# A nanobody at the surface of glutathione S-transferase

The target is glutathione S-transferase from Endopterygota.

Target sequence: MTIDLYYLSLSPPSRAVILLTKALGIHLNLKVIDVSKGEQYKSKFIKMNPQHTVPTIDDNGFILTESRAIMGYLVDKYAKNDSLYPKDPKQRGIVDERLYFDLTRLYYNIFNAYIFIAFGMSNTVDDDKVKEVARAFEILNRYLEISEFVAGENLTIADFSIVISVGFAEIFGFDITAYDNVVDWYNRCKEALEKYGYEEINAPAELLGEWFRANSQ

Starting nanobody, numbered sequentially along the chain: QVQLVETGGGLVQAGGSLRLSCAASGNTSGFFMMGWFRQAPGKQRELVAAISYGGGTDYADSVKGRFTISRDNTKGSVYLQMNSLKPEDTAVYYCAADRFGFSDIYEEYWGRGTQVTVSS

Here is the predicted structure of the unmutated complex.
């Protein structure tokens, strides 16, 4: 089976979806959206996704956006079992909670603190924004005090999403070593995901780090 | 509380020119993509031209060679020079800006539009 993915390799949420599809054995037809040329604004793409964001999937006519919703859909439809997105309401509630935490606190604050420097739109890091990143890492560290993975004792789609977000902070030089539980989990997570091409899928993102360092004062 | 305000619309005869301007106010930091869209009566809103912070541009096929988009990153302004205007260019033209255009974080702003009417 093949699913169309509209994406950009620098995009953390796009990379999280790609990583999950490797774990699920889903073949992707990759369709690059060149945001530097405004391709996200083409009428065909806006018809598919009024938010004109990546990632967007087209699963044989079923269009879905929001990486964290996409991942849940892919597990529910295509996984051989529910381990990555448990159907038990308590377990699923925690996975969902962690995905919203990632979107609104972890990923958002990392993006807000660093990305505009990588794109040459600013040249100084705002210390207050970095403090919000640190606060999100403190919360993540506390979640991992009581569980081996971000949402419990087993790997779930929340780990797929959050490991990419942690790596995103790391490429901009955010120091994660103060967060012992995060460091331990990060290493466990990367080891568990190595066979799905974690390093290969994330290698293009190093370019963002290079741009950030070149533009930073 | 970002606001985008278009100016420069009006009535012009076919073959004429207009220059649209879009002034931004409020927090304009992070406008990665800016662009112009248009909507003719009874039709869907369509992209006319887009420009990235770094100067990369894209144009609708129907306007290539006639329209030129530009931006002033210091002011957060975007402009559209429209030459060789045709009656089919008649529409309300909207300025748009997008702060996070390559991630699934969505933040987009629109102006109220300015009418362009090209008489034959």
């Amino acid at each position: 089976m093949t699913i169309d993915l509209y994406y950009l390799s620098l995009s953390p949420p796009s990379r999280a979806v790609i990583l999950l599809t490797k774990a699920l054995g889903i073949h992707l037809n990759l369709k690059v959206i060149d945001v530097s040329k405004g391709e996200q604004y083409k009428s065909k793409f806006i018809k598919m996704n009024p938010q004109h964001t990546v990632p967007t999937i087209d699963d044989n006519g079923f269009i879905l956006t929001e990486s964290r919703a996409i991942m849940g859909y892919l597990v529910d439809k295509y996984a051989k079992n529910d381990s990555l997105y448990p159907k038990d309401p308590k377990q699923r509630g925690i996975v969902d909670e962690r995905l919203y935490f990632d979107l609104t606190r972890l990923y958002y604050n990392i993006f807000n603190a660093y990305i505009f420097i990588a794109f040459g739109m600013s040249n100084t890091v705002d210390d207050d924004k970095v403090k919000e990143v640190a606060r999100a890492f403190e919360i993540l560290n506390r979640y991992l005090e009581i569980s081996e993975f971000v949402a419990g004792e087993n790997l779930t789609i929340a780990d797929f999403s959050i490991v990419i977000s942690v790596g995103f902070a790391e490429i901009f030089g955010f120091d994660i070593t103060a967060y012992d539980n995060v460091v331990d989990w990060y290493n466990r997570c990367k080891e568990a995901l190595e066979k799905y091409g974690y390093e290969e899928i994330n290698a293009p993102a190093e370019l963002l780090g290079e741009w950030f360092r070149a533009n930073s004062q | 509380q970002v606001q985008l305000v278009e100016t420069g619309g009006g009535l012009v005869q076919a073959g004429g020119s207009l220059r649209l301007s879009c002034a931004a106010s409020g927090n304009t930091s992070g406008f990665f993509m800016m662009g112009w869209f248009r909507q003719a009566p009874g039709k869907q809103r369509e992209l006319v031209a887009a420009i990235s912070y770094g100067g990369g541009t894209d144009y609708a096929d129907s306007v290539k060679g006639r329209f030129t988009i530009s931006r002033d990153n210091t002011k957060g302004s975007v402009y559209l020079q429209m030459n060789s205007l045709k009656p089919e260019d008649t529409a309300v033209y909207y300025c748009a800006a997008d702060r996070f255009g390559f991630s699934d974080i969505y933040e987009e702003y629109w102006g109220r539009g300015t009418q362009v009417t090209v008489s034959s």

All structures and outcomes described here are computed predictions, and none comes from experiment.

## The CDR3 loop and the CDR1 edge

In the p.Phe102Ala variant, the binder's predicted hold on the target is weaker. In the starting design, our initial baseline, CDR3 residue Phe102 sits among the target's Leu8, Ser11, Val35, Phe111, Ile115 and Phe119. With alanine, the binder cannot be placed reliably. In this background, nothing seems to compensate for emptying that largely hydrophobic pocket, and phenylalanine stays.

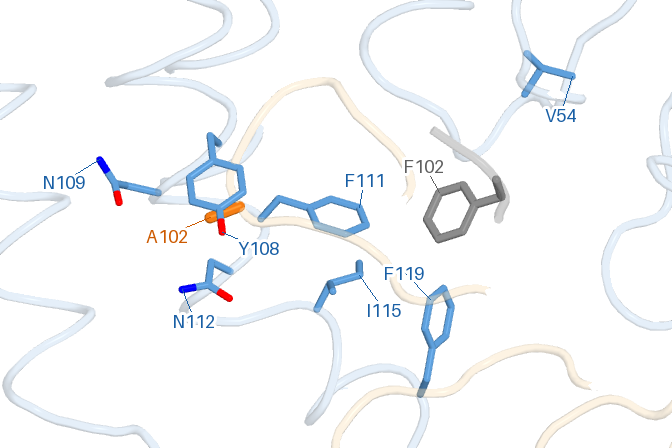
The p.Phe102Ala variant is overlaid on the baseline pose, with the old side chain gray, the new one orange and target residues, including Phe111, Ile115 and Phe119, blue. These views use one predicted model apiece and draw its polar contacts as dashes; the text follows the consensus of the predictions, so the two can differ.

Judged against the baseline, the combination of p.Ser52Asn, p.Gly56Ile, p.Asp104Gly and p.Tyr106Phe diminishes predicted binding. Its pose is uncertain, and it is dropped. Glycine cannot reproduce the salt bridge from binder Asp104 to target Arg68, which is a plausible cost. The CDR2 mutations near target Ser36, or the hydroxyl removed beside target Gln51 and His52, could also contribute.

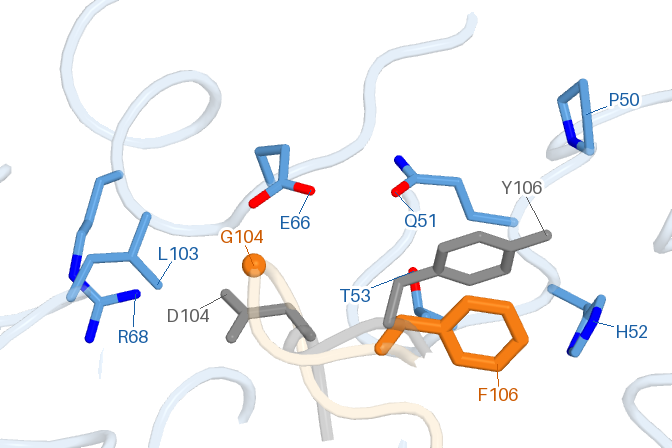
Mutations p.Asp104Gly and p.Tyr106Phe are overlaid on the baseline pose near target Gln51, His52, Glu66 and Arg68.

Introduced into this binder, p.Gly30Leu is a predicted improvement. The CDR1 glycine only grazes target Phe116 and Met121, whereas leucine rests against the Phe116 ring, probably helping by covering nonpolar surface. CDR3 adjusts too, with binder Arg99 gaining a hydrogen bond to target Asn112. Leu30 joins the baseline.

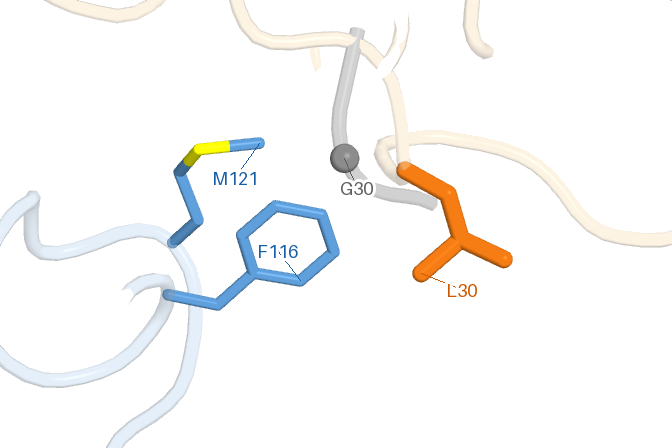
Mutation p.Gly30Leu is shown beside target Phe116 and Met121.

The form carrying p.Tyr53Arg, p.Gly56Ala, p.Phe102Asp and p.Asp104Ala is expected to grip the target far less tightly. No dependable pose emerges, and the baseline stands. Bringing a carboxylate to the hydrophobic pocket while removing the one paired with target Arg68 looks doubly unfavorable, although neither effect is separated from the CDR2 mutations.

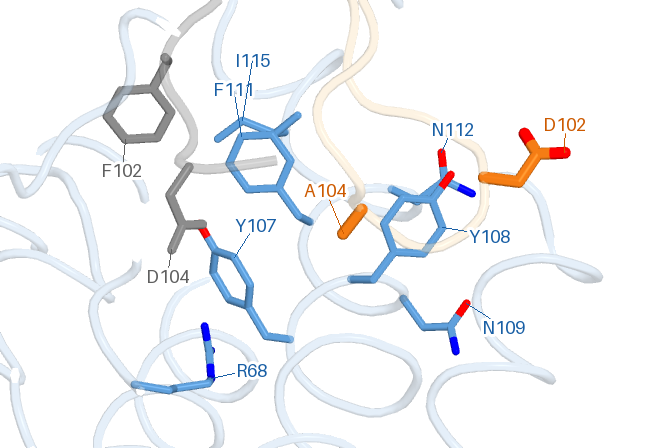
Mutations p.Phe102Asp and p.Asp104Ala are overlaid on the baseline pose near target Arg68, Phe111 and Ile115.

Predicted binding after p.Ile105Tyr is about the same. Like isoleucine, this CDR3 tyrosine lies against target Tyr107, Tyr108 and Phe111, and it adds hydrogen bonds to the target backbone at Leu103 and Tyr108. Losses elsewhere, including the bond from binder Arg99 to target Asn112, may offset that gain. The baseline keeps Ile105.

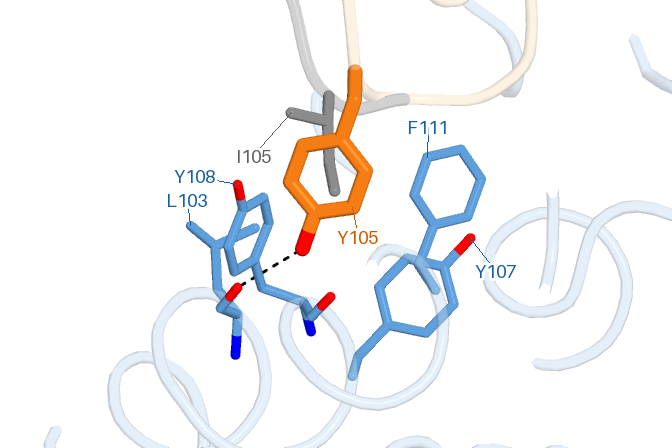
Mutation p.Ile105Tyr is shown among target Leu103, Tyr107, Tyr108 and Phe111.

In the variant with p.Tyr53Trp, p.Gly56Arg, p.Phe100Val and p.Tyr106Asp, the modelled hold is far weaker. In the baseline, binder Phe100 meets target Tyr108, Phe111, Ile115 and Phe116, while binder Tyr106 lies along target Gln51 and His52. Losing both rings may be costly, as may the added bulk in CDR2, but the pose is too uncertain to tell. None is kept.

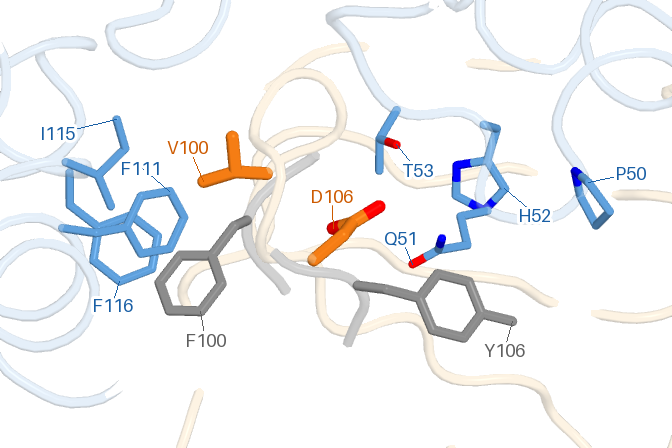
Mutations p.Phe100Val and p.Tyr106Asp appear with target Gln51, His52, Phe111 and Phe116.

## The polar pocket and the rim

Against the baseline, p.Asp104Glu confers improved predicted binding. Both acids contact target Pro13 and pair with target Arg68, despite the like charge of nearby Glu66. Glutamate also reaches target Pro55 and hydrogen-bonds to the side chain and backbone of target Ser67. The extra methylene appears to seat the carboxylate better in this polar pocket, and Glu104 is carried forward.

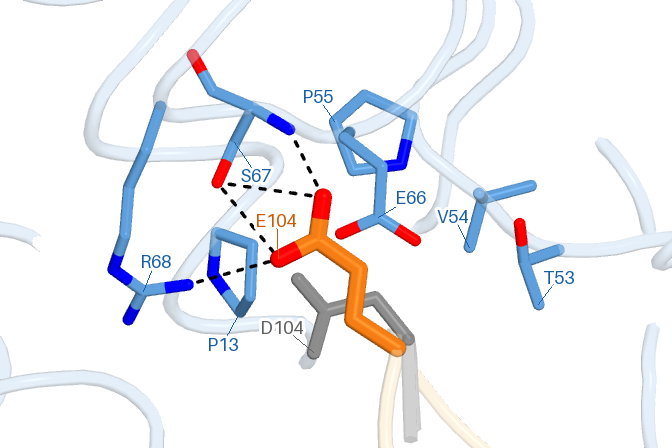
Mutation p.Asp104Glu is shown with target Pro13, Pro55, Glu66, Ser67 and Arg68.

Introduced together, p.Leu30Phe, p.Asp58Trp, p.Ser103Leu and p.Glu108Gln are a predicted setback. Binder Leu103 trades a hydrogen bond to target Ser11 for contact with target Phe111 and Ile115. The salt bridge from binder position 58 to target Lys42 disappears, as does the hydrogen bond from binder position 108 to target His52. The pose also shifts, so blame is hard to assign, and the set is dropped.

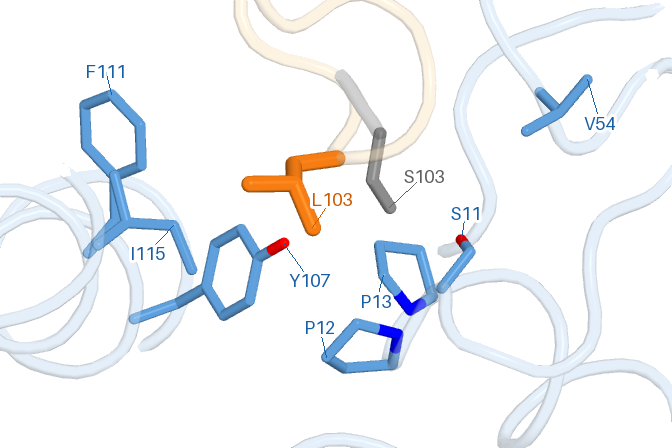
Mutation p.Ser103Leu appears with target Ser11, Tyr107, Phe111 and Ile115.

The p.Leu30Arg form is predicted to grip about as tightly as the baseline. Arginine gives up contact with target Phe116 but stays against target Met121 and hydrogen-bonds to its backbone. This looks like an even exchange of nonpolar for polar contact, and Leu30 remains.

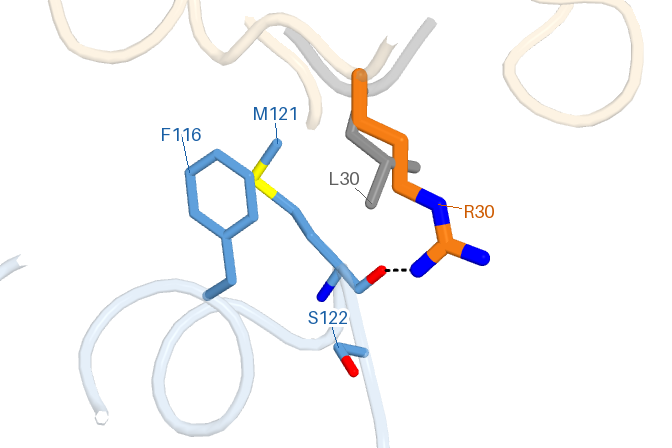
Mutation p.Leu30Arg is shown near target Phe116, Met121 and Ser122.

Computed binding after p.Tyr53Phe, p.Gly56Pro, p.Asp58Glu and p.Glu104Thr is far weaker. The short, neutral threonine still touches target Pro13 but loses the bonds to target Ser67 and Arg68. In CDR2, Phe53 keeps contact with target Met121 and Pro56 meets target Lys37, while Glu58 makes no salt bridge to target Lys42. The lost polar interactions are the likeliest cause, and the baseline is unchanged.

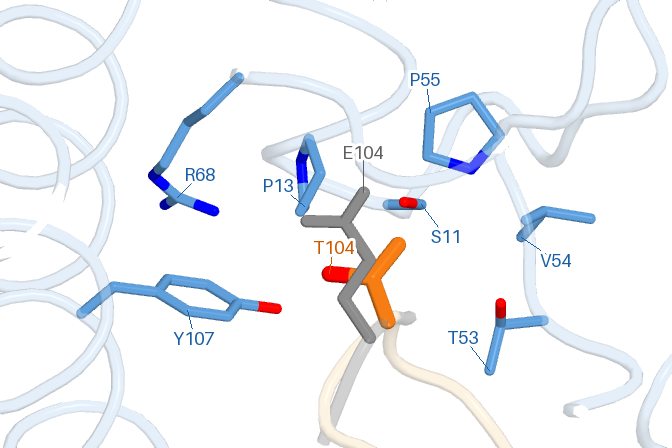
Mutation p.Glu104Thr appears with target Pro13, Pro55 and Arg68.

## The hydrophobic face around target Val35 and Phe119

When p.Phe102Ala is made on the baseline containing Leu30 and Glu104, the predicted hold is far weaker. The ring here contacts target Leu8, Leu10, Ser11, Val35, Phe111 and Phe119, and without it the binder again has no reliable placement. The mutations adopted so far apparently cannot cover the loss, so the variant is dropped.

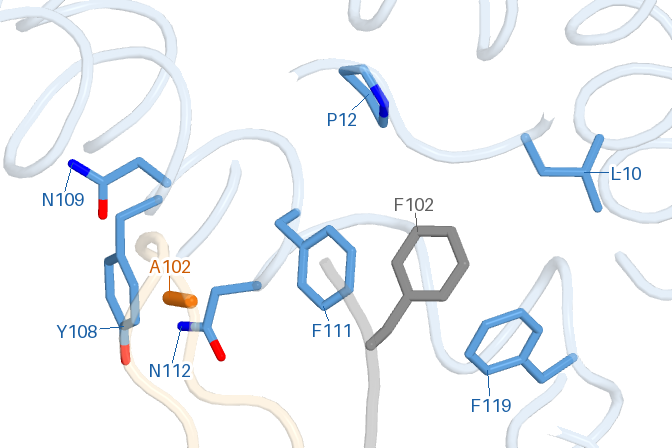
The p.Phe102Ala variant is overlaid on the baseline pose near target Leu10, Phe111 and Phe119.

Judged against the baseline, p.Leu30Tyr, p.Phe102Val, p.Ser103Glu and p.Glu104Leu together greatly diminish predicted binding. The set shrinks the side chain in the hydrophobic pocket and moves the acid one position along CDR3, leaving leucine in place of the partner for target Arg68. Either could hurt, but without a trustworthy pose that remains conjecture. None is retained.

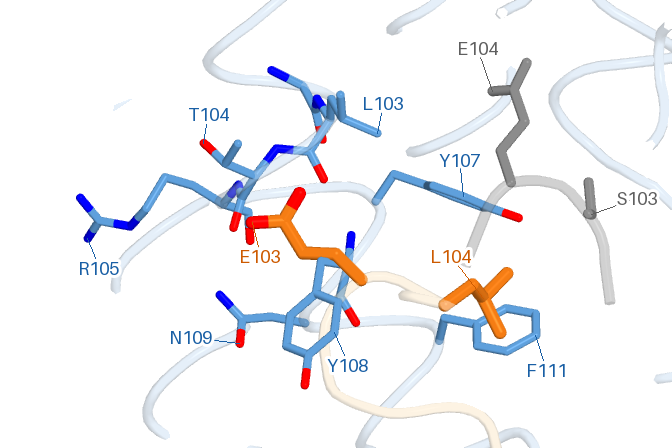
Mutations p.Ser103Glu and p.Glu104Leu are overlaid on the baseline pose near target Leu103, Tyr107, Tyr108 and Phe111.

Introduced as a group, p.Met33Ile, p.Gly56Leu, p.Phe102Tyr and p.Glu104Leu are a large predicted setback. The binding geometry is again unresolved. Loss of the binder's Glu104 carboxylate is a recurring suspect, though a hydroxyl in the hydrophobic pocket or a branched residue beside target Tyr41 might also matter. The baseline stands.

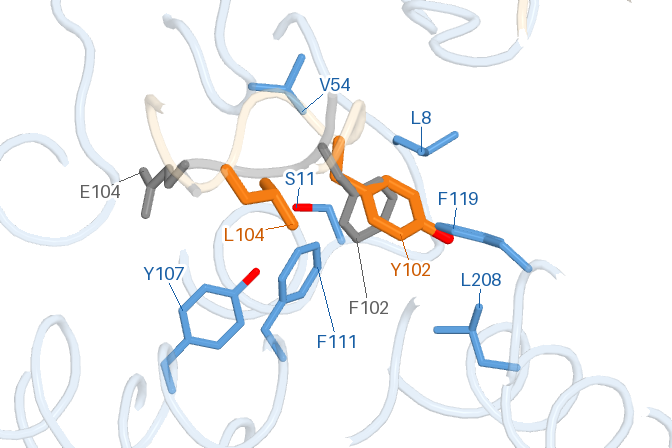
Mutations p.Phe102Tyr and p.Glu104Leu appear with target Leu8, Ser11, Val54, Phe111 and Phe119.

The p.Phe32Val form is modelled to grip far less tightly. In CDR1, Phe32 spans target Val35, Ser36, Phe119 and Met121, whereas valine scarcely reaches even Met121. Because this mutation is made alone, it argues that a large side chain is needed to bridge these two stretches of the target. Phe32 stays.

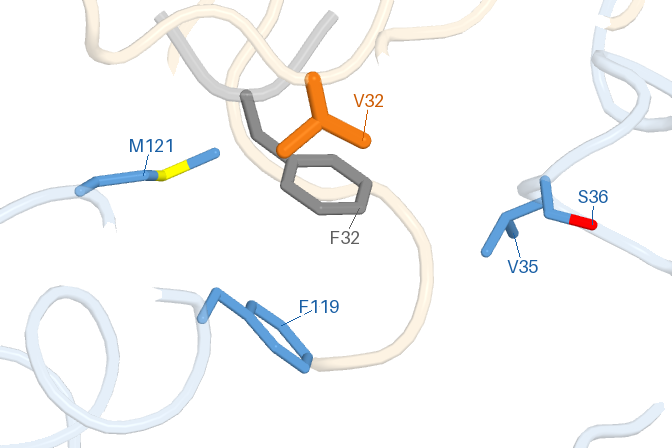
Mutation p.Phe32Val is shown among target Val35, Ser36, Phe119 and Met121.

Predicted binding after p.Leu30Arg, p.Asp58Asn, p.Phe102Ala and p.Ile105Tyr is stronger, and all four enter the baseline. Binder Ala102 now sits by target Val35 and Gln40 and makes a main-chain hydrogen bond with target Val54. Binder Asn58 replaces a salt bridge with hydrogen bonds to target Lys42 and the backbone of target Lys37. The binder's Arg30 and Tyr105 also engage the target backbone, the former at Met121 and the latter at Leu103 and Tyr108.

Individually, p.Phe102Ala is harmful, p.Leu30Arg is roughly neutral, and so is p.Ile105Tyr on an earlier baseline, while p.Asp58Asn is not tested alone. The added hydrogen bonds may jointly support a loop arrangement that can do without the ring, but no single mutation can take the credit.

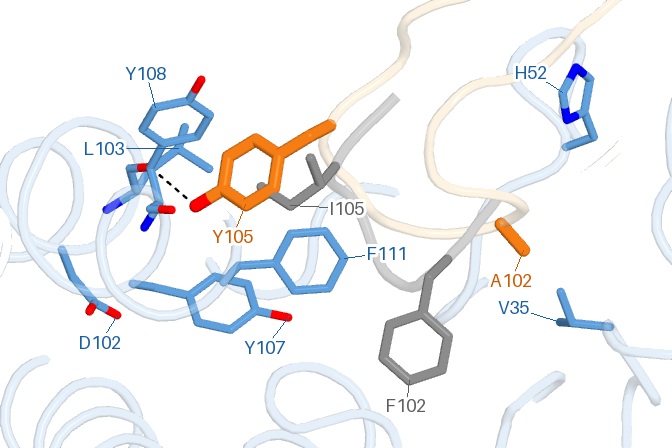
Mutations p.Phe102Ala and p.Ile105Tyr appear with target Val35, Leu103, Tyr107, Tyr108 and Phe111.

## Around target Tyr41 and the base of CDR3

In the p.Met33Thr variant, the predicted hold is stronger. Threonine preserves this CDR1 position's contact with target Tyr41 and adds a hydrogen bond to target Gln40. Binder Asp98 gains hydrogen bonds to the same two residues, and framework Phe37 meets target Ile46. A small polar side chain seems to let this region fit more closely, and Thr33 is adopted.

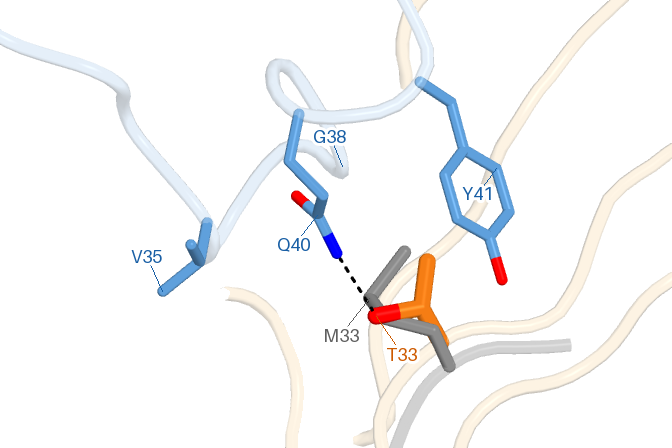
Mutation p.Met33Thr is shown beside target Val35, Gly38, Gln40 and Tyr41.

Relative to that baseline, p.Arg99Gln confers diminished predicted binding. Both side chains lean on target Phe116, so the local contacts do not explain the result. Binder Tyr105 loses its hydrogen bond to the backbone of target Tyr108, which may point to an indirect effect through CDR3. Arg99 is kept.

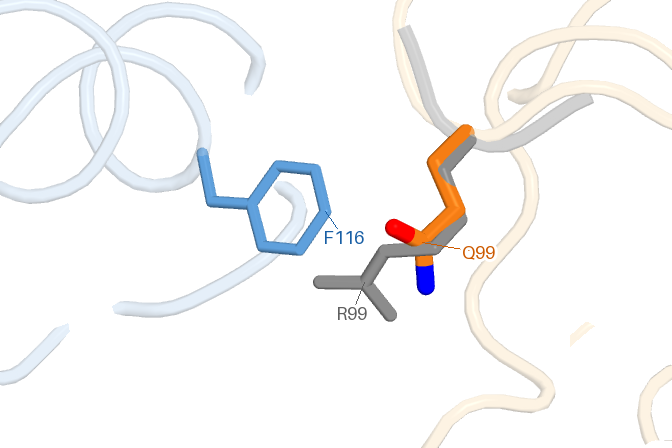
Mutation p.Arg99Gln appears next to target Phe116.

Introduced at the base of CDR3, p.Ala97Gly is predicted to be roughly neutral. Either residue only brushes target Tyr41. Binder Asp98 loses hydrogen bonds to target Gln40 and Tyr41, while binder Glu108 gains one to that tyrosine, perhaps helping to balance the loss. Ala97 stays.

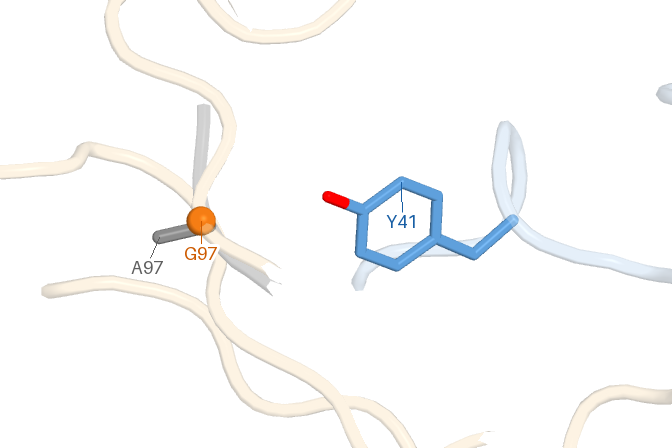
Mutation p.Ala97Gly is shown near target Tyr41.

## The whole interface

The best design overall carries p.Gly30Arg, p.Met33Thr, p.Asp58Asn, p.Phe102Ala, p.Asp104Glu and p.Ile105Tyr relative to the start. It is predicted to bind far better than the starting nanobody, and its interface is modelled with confidence.

Final sequence: QVQLVETGGGLVQAGGSLRLSCAASGNTSRFFTMGWFRQAPGKQRELVAAISYGGGTNYADSVKGRFTISRDNTKGSVYLQMNSLKPEDTAVYYCAADRFGASEYYEEYWGRGTQVTVSS

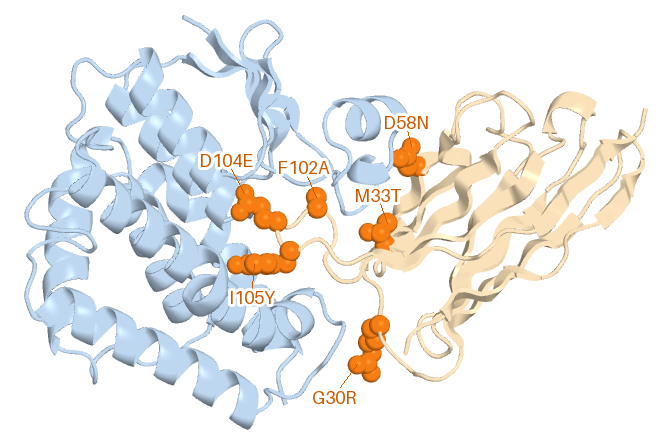
The final complex is shown with the target pale blue, the binder pale orange and the side chains that differ from the start as orange spheres.

The predictions favor an acid at binder position 104, preferably glutamate, to reach target Ser67 and Arg68. They also favor a large hydrophobic residue at binder position 32, where phenylalanine bridges target Val35, Phe119 and Met121. At binder position 33, the small, polar threonine suits target Gln40 and Tyr41, and at position 99 arginine does better than glutamine. The binder's Phe100 and Tyr106 supply aromatic contacts, though their individual worth is untested.

Other binder positions allow more choice. Position 30 takes leucine or arginine near target Met121, and position 105 takes isoleucine or tyrosine against the target's aromatic cluster. Aspartate or asparagine at position 58 gives target Lys42 a polar neighbor.

The predictions argue against shrinking binder Phe32 and against removing the acid at position 104, although the latter is only tested alongside other mutations. They also disfavor trimming binder Phe102 on its own: alanine is favored there only in the company of Arg30, Asn58 and Tyr105, where the binder makes additional hydrogen bonds to the target's backbone.